Researcher: A glutamine juts from a helix of the target, a CAP domain-containing protein from Bdellovibrionota, near two aspartates and a serine. The binder is a nanobody, numbered sequentially along its chain.

Target: MKTTTLLLTTLLLVTACNKNPGEDSSSSDQTVVDETTAGSSSGSTGTTTGGTTGGSTTGTTTGGTTTPTQTWTEEFMDLINDHRQSLGLRALIHDPGMEKIAQTHSQNMANGTVAFGHTGFSSRCSQARAVLGGGNLCAENVAYGQKTPQAAFNAWMNSSGHRANIEQSRVTHTGFGYAKSASGTYYWTQIFLEL

Starting nanobody: QVQLQESGGGLVEAGGSLRLSCLGSGLISSLRFVGWFRQAPGKEREFVASIPSRYGIINYADSVKGRFTISRDNAKNTVYLQMSSLKPEDTAVYYCAGSDKNRERVWGQGTQVTVSS

Here is the predicted structure of the unmutated complex.
């Protein structure tokens, strides 16, 4: 049996979506496609296919001494903003409306309603601008297969294109979302906007 | 709030080495990260290197990769920047900085590094 490693998780940089056909120098949208299935074989059958489990929180209750458990969104935002501030960049503001846009795209990829990737990116940027009342540069990172926010962040940081989106000095706001497919595969989306 | 103080700057010949220290008045590990930044005369302050206090990756500016090393010693409450193969272009005031739990930036006062050609 061949062991498939996650070493080949490849996140690709794509250019930011342009509101006008290819000619708008004031707008730059970036999109990224990630390749890898982190699947493992399952010997179990009888599982309902269409089940979607979004919004997984790792905040397991343990008896005794507690440190408050972060949500996955809080954990991811700490990773992003610790990184950005460590480079001298502004911390991004997490916007609940942009989170919903990102979560919906992750859900659609997880359900198979859209293929993994950036289809509909222009529409998501328009939605983000509508939520925030404006905005210029818009970018997007996607991934699938990673099982935690830290793994998704690490995968994006190991890809020059995805990393460039995370390190983009112009962006001011972000939304992070994820969804789990019926087969147990997580899909991850982060949208960035310059407001 | 933790205060940061740099030391170890000075004059050094091109090709030489220098180690900067960033000492905290409180636990430096309570900052989310510690980074080094530099500002040459007439230029904007620029990133040099950073080290997270918990999880994350060490980062270097492209201009210093392979020449500079950031490290931490929690027992001495200090973050170091080991600089080697120094070039005249490395001449600047070097600042230590971090971010507290509320994401408020904390800056040191700076230490001058001068690399003679």

Modeller: That is the target's Gln85, alongside Asp78, Asp82 and Ser86. Every structure and binding change here is a computed prediction that no measurement confirms.

Researcher: The first step takes the binder's Arg105 to Tyr, in CDR3. The arginine hydrogen-bonds to the target's Leu89 backbone. Is the variant a stronger binder?

Modeller: Yes, predicted stronger, so it becomes the template for further mutations. Tyrosine packs against the target's Gln85 and bonds to its backbone, apparently outweighing a bond lost between the binder's Arg103 and the target's Asn81.

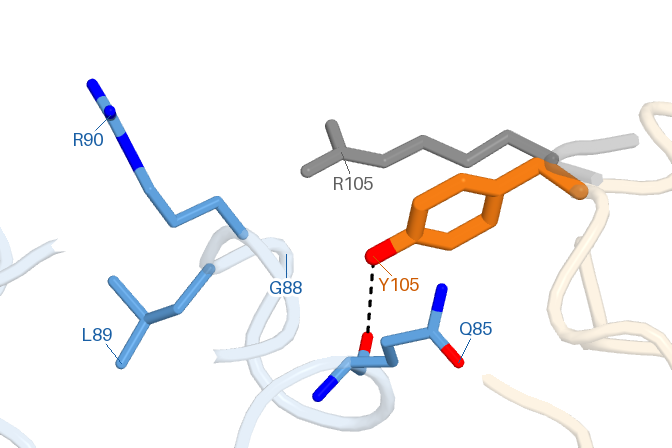
Arg105 to Tyr near target Gln85 and Leu89, with the old side chain gray, the new orange and target residues blue. Each close-up shows one of several predicted models, with close polar atoms joined by dashes; some don't hold up in repeat predictions, and the text doesn't count them.

Researcher: In CDR2, Tyr55 grazes the target's Leu79 and Gln150. Does Tyr55 to Asn tighten or loosen the modelled complex?

Modeller: Neither, and the template stays. Asparagine finds no lasting contact, while the pose shifts and Arg103 regains its bond. The ring probably contributes little here.

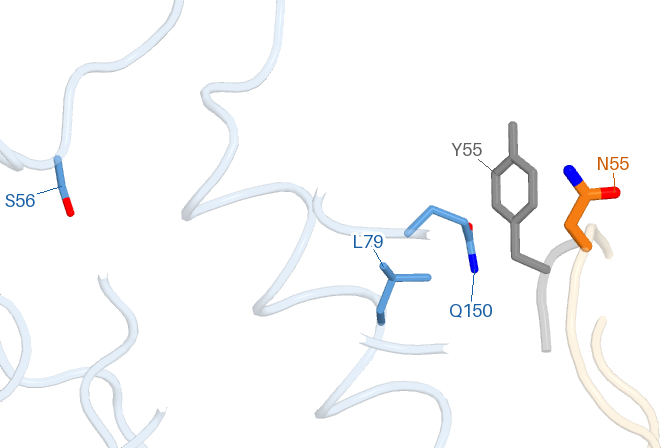
Tyr55 to Asn near target Leu79 and Gln150.

Researcher: Phe33, in CDR1, rests against the target's Gln85 and Ser86. Does Phe33 to Tyr tend to improve or spoil binding?

Modeller: It is predicted to spoil it badly, leaving no reliable pose. The added hydroxyl may be hard to accommodate.

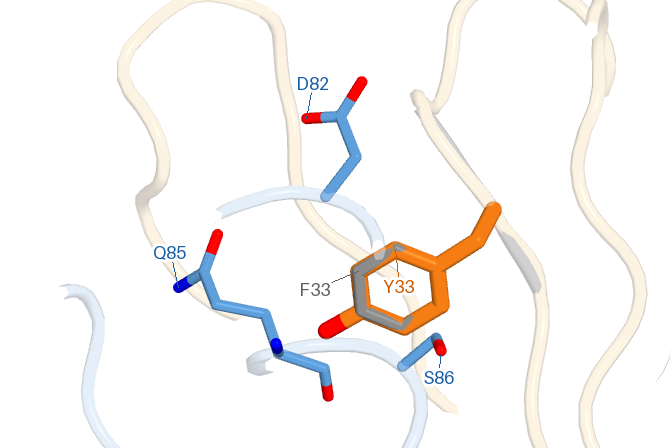
Phe33 to Tyr, laid onto the earlier pose, by target Gln85 and Ser86.

Researcher: Would Phe33 to Val, at that same contact, make the binder better?

Modeller: Probably not; it looks far worse, again without a dependable pose. Valine is presumably too short to replace the ring's packing.

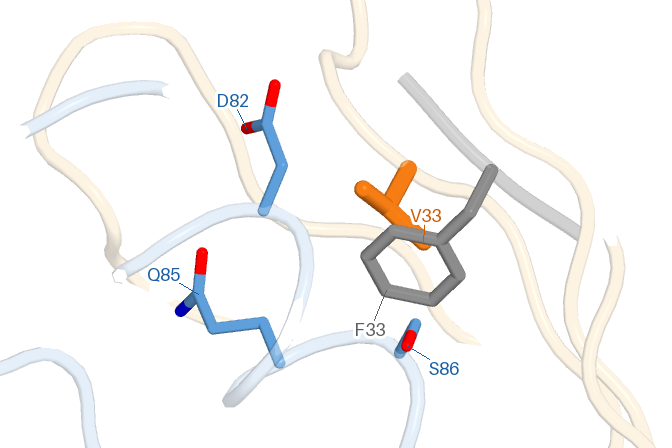
Phe33 to Val by target Gln85 and Ser86.

Researcher: Ser50, in CDR2, sits against the target's Ser86, bonding to its side chain and backbone. Does Ser50 to Glu bind more strongly?

Modeller: No, the prediction is much weaker, and the pose is uncertain. A longer, charged side chain likely cannot fit so close a contact.

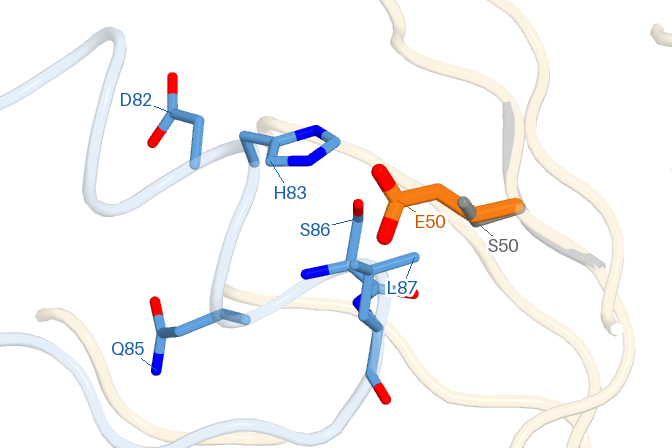
Ser50 to Glu, laid onto the earlier pose, by target Ser86 and Leu87.

Researcher: Arg103, in CDR3, forms salt bridges with the target's Asp78 and Asp82, lies against Asn81 and Gln85, and hydrogen-bonds to Gln85. Does Arg103 to Ser tighten or loosen the complex?

Modeller: It loosens the modelled complex greatly, and no convincing pose emerges. Serine probably lacks the reach to cover this stretch of helix.

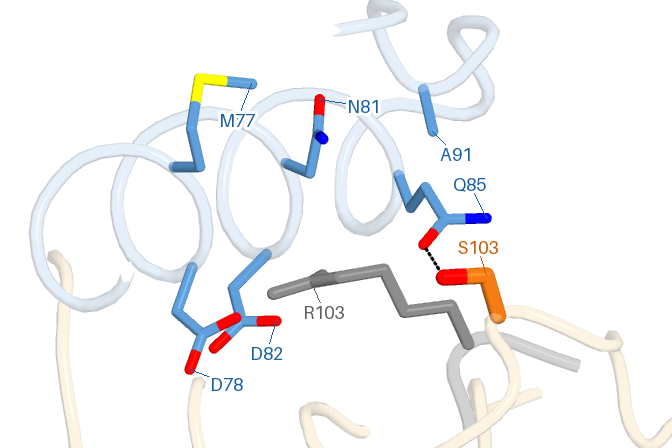
Arg103 to Ser facing target Asp78, Asn81, Asp82 and Gln85.

Researcher: Pro52, in CDR2, has no consistent target contact. Does Pro52 to Val help or hurt?

Modeller: It greatly helps predicted binding and joins the template. Valine only brushes the target's Asp82 and Ser86, but the pose shifts: Tyr55 bonds to target Gln150, and Tyr105 to the target's Leu89 backbone. Replacing rigid proline may let the loop settle better.

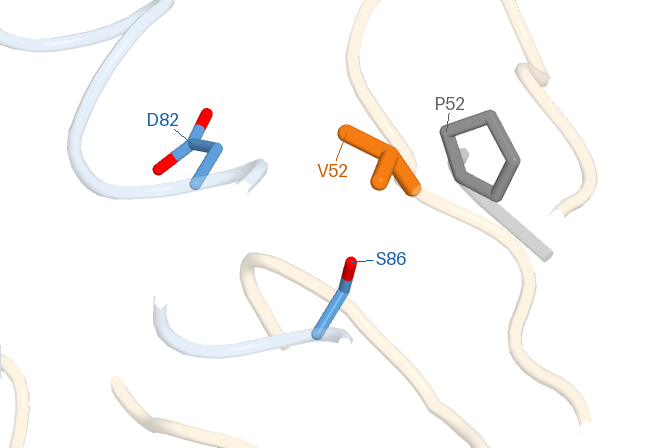
Pro52 to Val near target Asp82 and Ser86.

Researcher: Arg32 in CDR1 and Arg103 both pair with the target's Asp78 and Asp82. Would Arg32 to Gly with Arg103 to Tyr be better?

Modeller: Probably not; it looks unchanged, so the template keeps both arginines. Glycine hardly reaches Asp82, but tyrosine bonds to the target's Asp78 and Gln85 and packs against Asp78, Asn81 and Ala91. That coverage may offset the missing salt bridges.

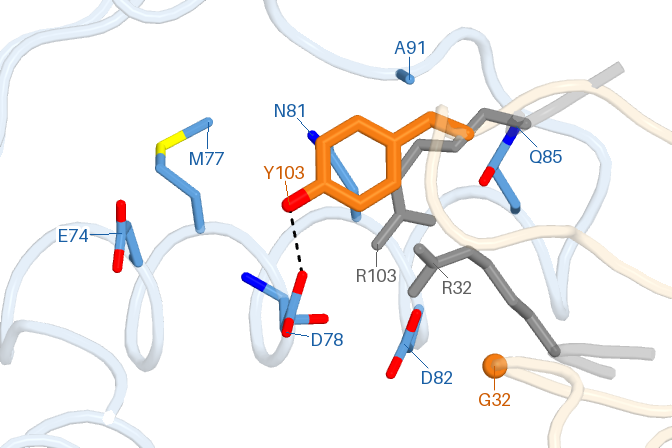
Arg32 to Gly and Arg103 to Tyr by target Asp78, Asn81, Asp82 and Gln85.

Researcher: Tyr55 now bonds to and leans on the target's Gln150, while Ser99 in CDR3 bonds to target Gln85. Is Tyr55 to Asn with Ser99 to Thr stronger?

Modeller: Yes, predicted stronger, and both enter the template. The pose shifts, Tyr105 loses its Leu89 bond, and asparagine skims the target's Leu79, Gln150 and Phe153. Threonine packs against Gln85, perhaps helped by its extra methyl, but neither mutation is isolated on this template.

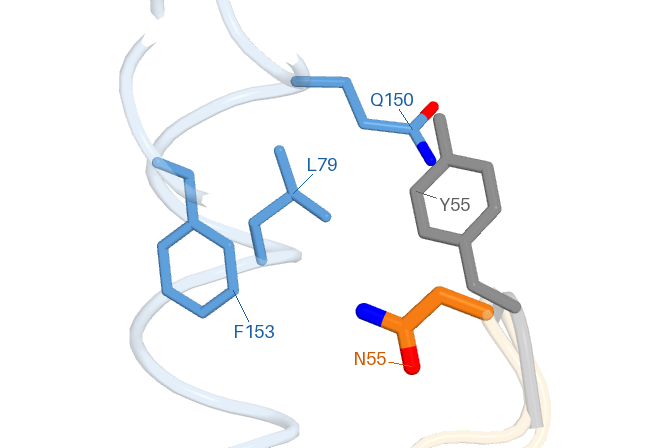
Tyr55 to Asn, with the old binder laid onto the new pose, near target Leu79, Gln150 and Phe153.

Researcher: Ile57, in CDR2, lightly touches the target's Phe153 and Asn154. Does Ile57 to Val tighten or loosen things?

Modeller: Neither in the model, so isoleucine stays. The pose shifts and valine makes no regular contact, suggesting this edge matters little.

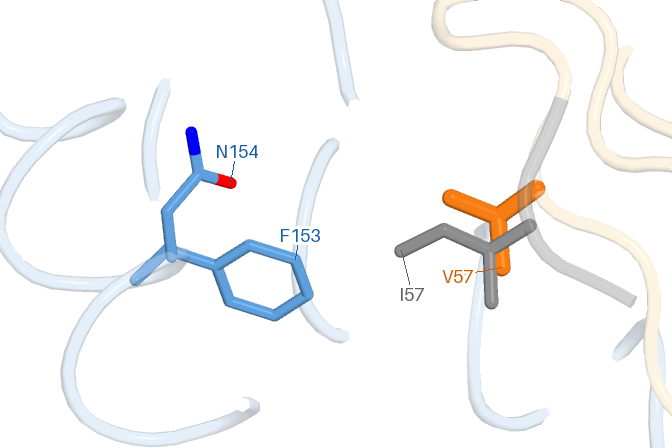
Ile57 to Val near target Phe153 and Asn154.

Researcher: Phe33 still lies against the target's Gln85 and Ser86. On this template, does Phe33 to Tyr improve or spoil binding?

Modeller: It tends to spoil predicted binding. Tyrosine keeps the packing and bonds to Gln85's backbone, but the binder's Arg103 and Tyr105 each lose a bond to Gln85. The hydroxyl seems to disrupt more than it adds.

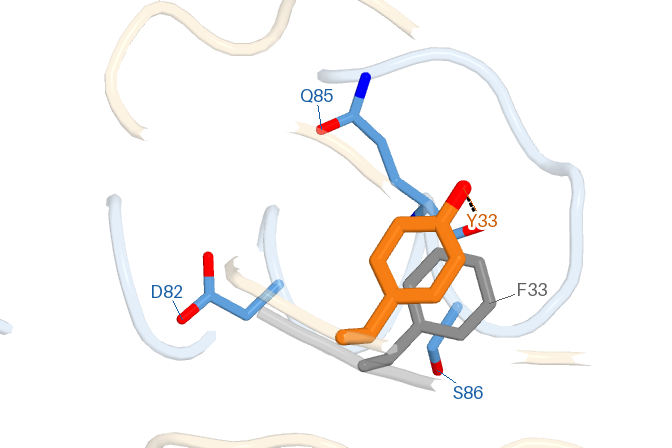
Phe33 to Tyr against target Gln85 and Ser86.

Researcher: In CDR2, Val52 now packs against the target's Asp82, and Asn59 against Leu87. Would Val52 to Leu with Asn59 to Gln be better?

Modeller: Probably not; it looks worse. Leucine keeps the Asp82 contact, glutamine just grazes target His83 and Leu87, and Ser50 loses a bond to target Ser86. Either longer side chain could be disturbing the fit.

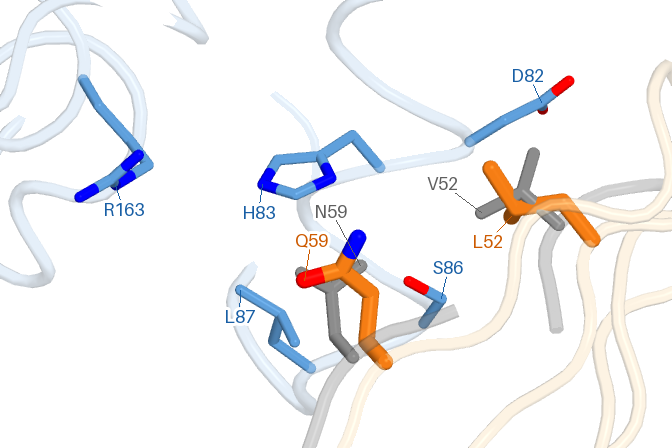
Val52 to Leu and Asn59 to Gln near target Asp82, Ser86 and Leu87.

Researcher: Is Phe33 to Ser with Val52 to Arg stronger? The originals cover the target's Gln85, Ser86 and Asp82.

Modeller: No, it is predicted far weaker. Arginine bonds to target His83, but serine touches only Ser86. As the pose shifts, Arg32 loses its salt bridge to target Asp78, and the binder's Phe47 leaves Ser86. Losing the ring may hurt, though the two effects cannot be separated.

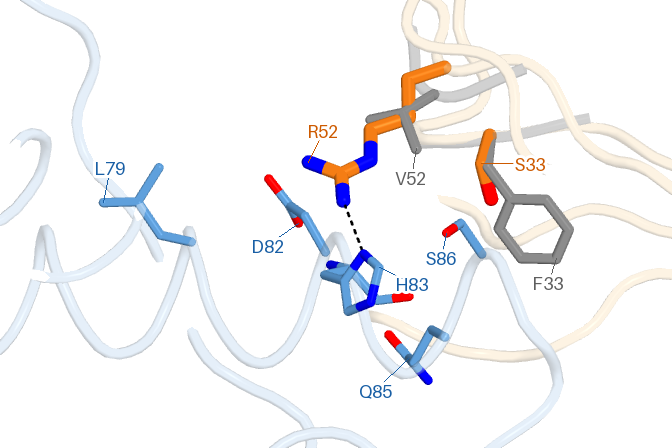
Phe33 to Ser and Val52 to Arg, with the old binder laid onto the new pose, near target Asp82, His83 and Ser86.

Researcher: Ser50 holds both its bonds to the target's Ser86. Does Ser50 to His tighten or loosen the complex?

Modeller: It loosens the modelled complex considerably. Histidine keeps both bonds and reaches target Leu87, yet the binder's Phe47 leaves Ser86, while Val52's packing and Arg54's salt bridge with target Asp82 vanish. Its bulk probably displaces these neighbours.

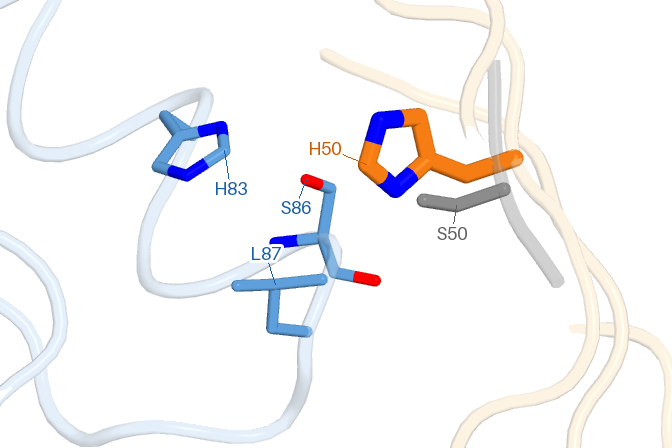
Ser50 to His by target Ser86 and Leu87.

Researcher: Does Val52 to Asn, where valine meets the target's Asp82, help or hurt?

Modeller: It hurts predicted binding severely. Asparagine scarcely meets Asp82, and the binder's Arg54 loses contacts with target Leu79 and Asp82. Compact, nonpolar valine may position the loop better.

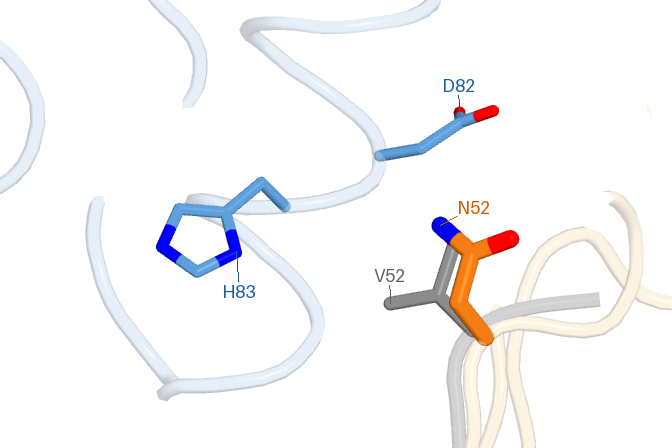
Val52 to Asn, with the old binder laid onto the new pose, near target Asp82 and His83.

Researcher: Which design is best overall?

Modeller: The template carrying Pro52 to Val, Tyr55 to Asn, Ser99 to Thr and Arg105 to Tyr. It is predicted to bind far better than the start, with a confidently modelled interface.

Final nanobody: QVQLQESGGGLVEAGGSLRLSCLGSGLISSLRFVGWFRQAPGKEREFVASIVSRNGIINYADSVKGRFTISRDNAKNTVYLQMSSLKPEDTAVYYCAGTDKNREYVWGQGTQVTVSS

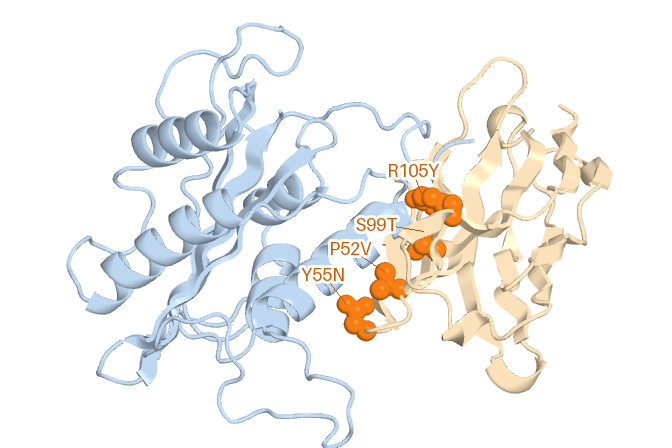
The final complex, target pale blue and binder pale orange, with changed side chains as orange spheres.

Researcher: What does this target want from a binder?

Modeller: The predictions favor close coverage of its helix. The binder's Arg32, Arg54 and Arg103 meet target Asp78 and Asp82, though tyrosine at 103 with glycine at 32 does about as well. Phe33, Thr99 and Tyr105 surround target Gln85. Target Ser86 suits a small hydrogen-bonding partner at 50, while framework Phe37 and Phe47, with Asn59, cover target Leu87. Position 52 favors valine, and 55 and 57 tolerate smaller residues. The predictions discourage bulk at 50, proline or asparagine at 52, shrinking 103 to serine, and either shrinking Phe33 or adding a hydroxyl to it.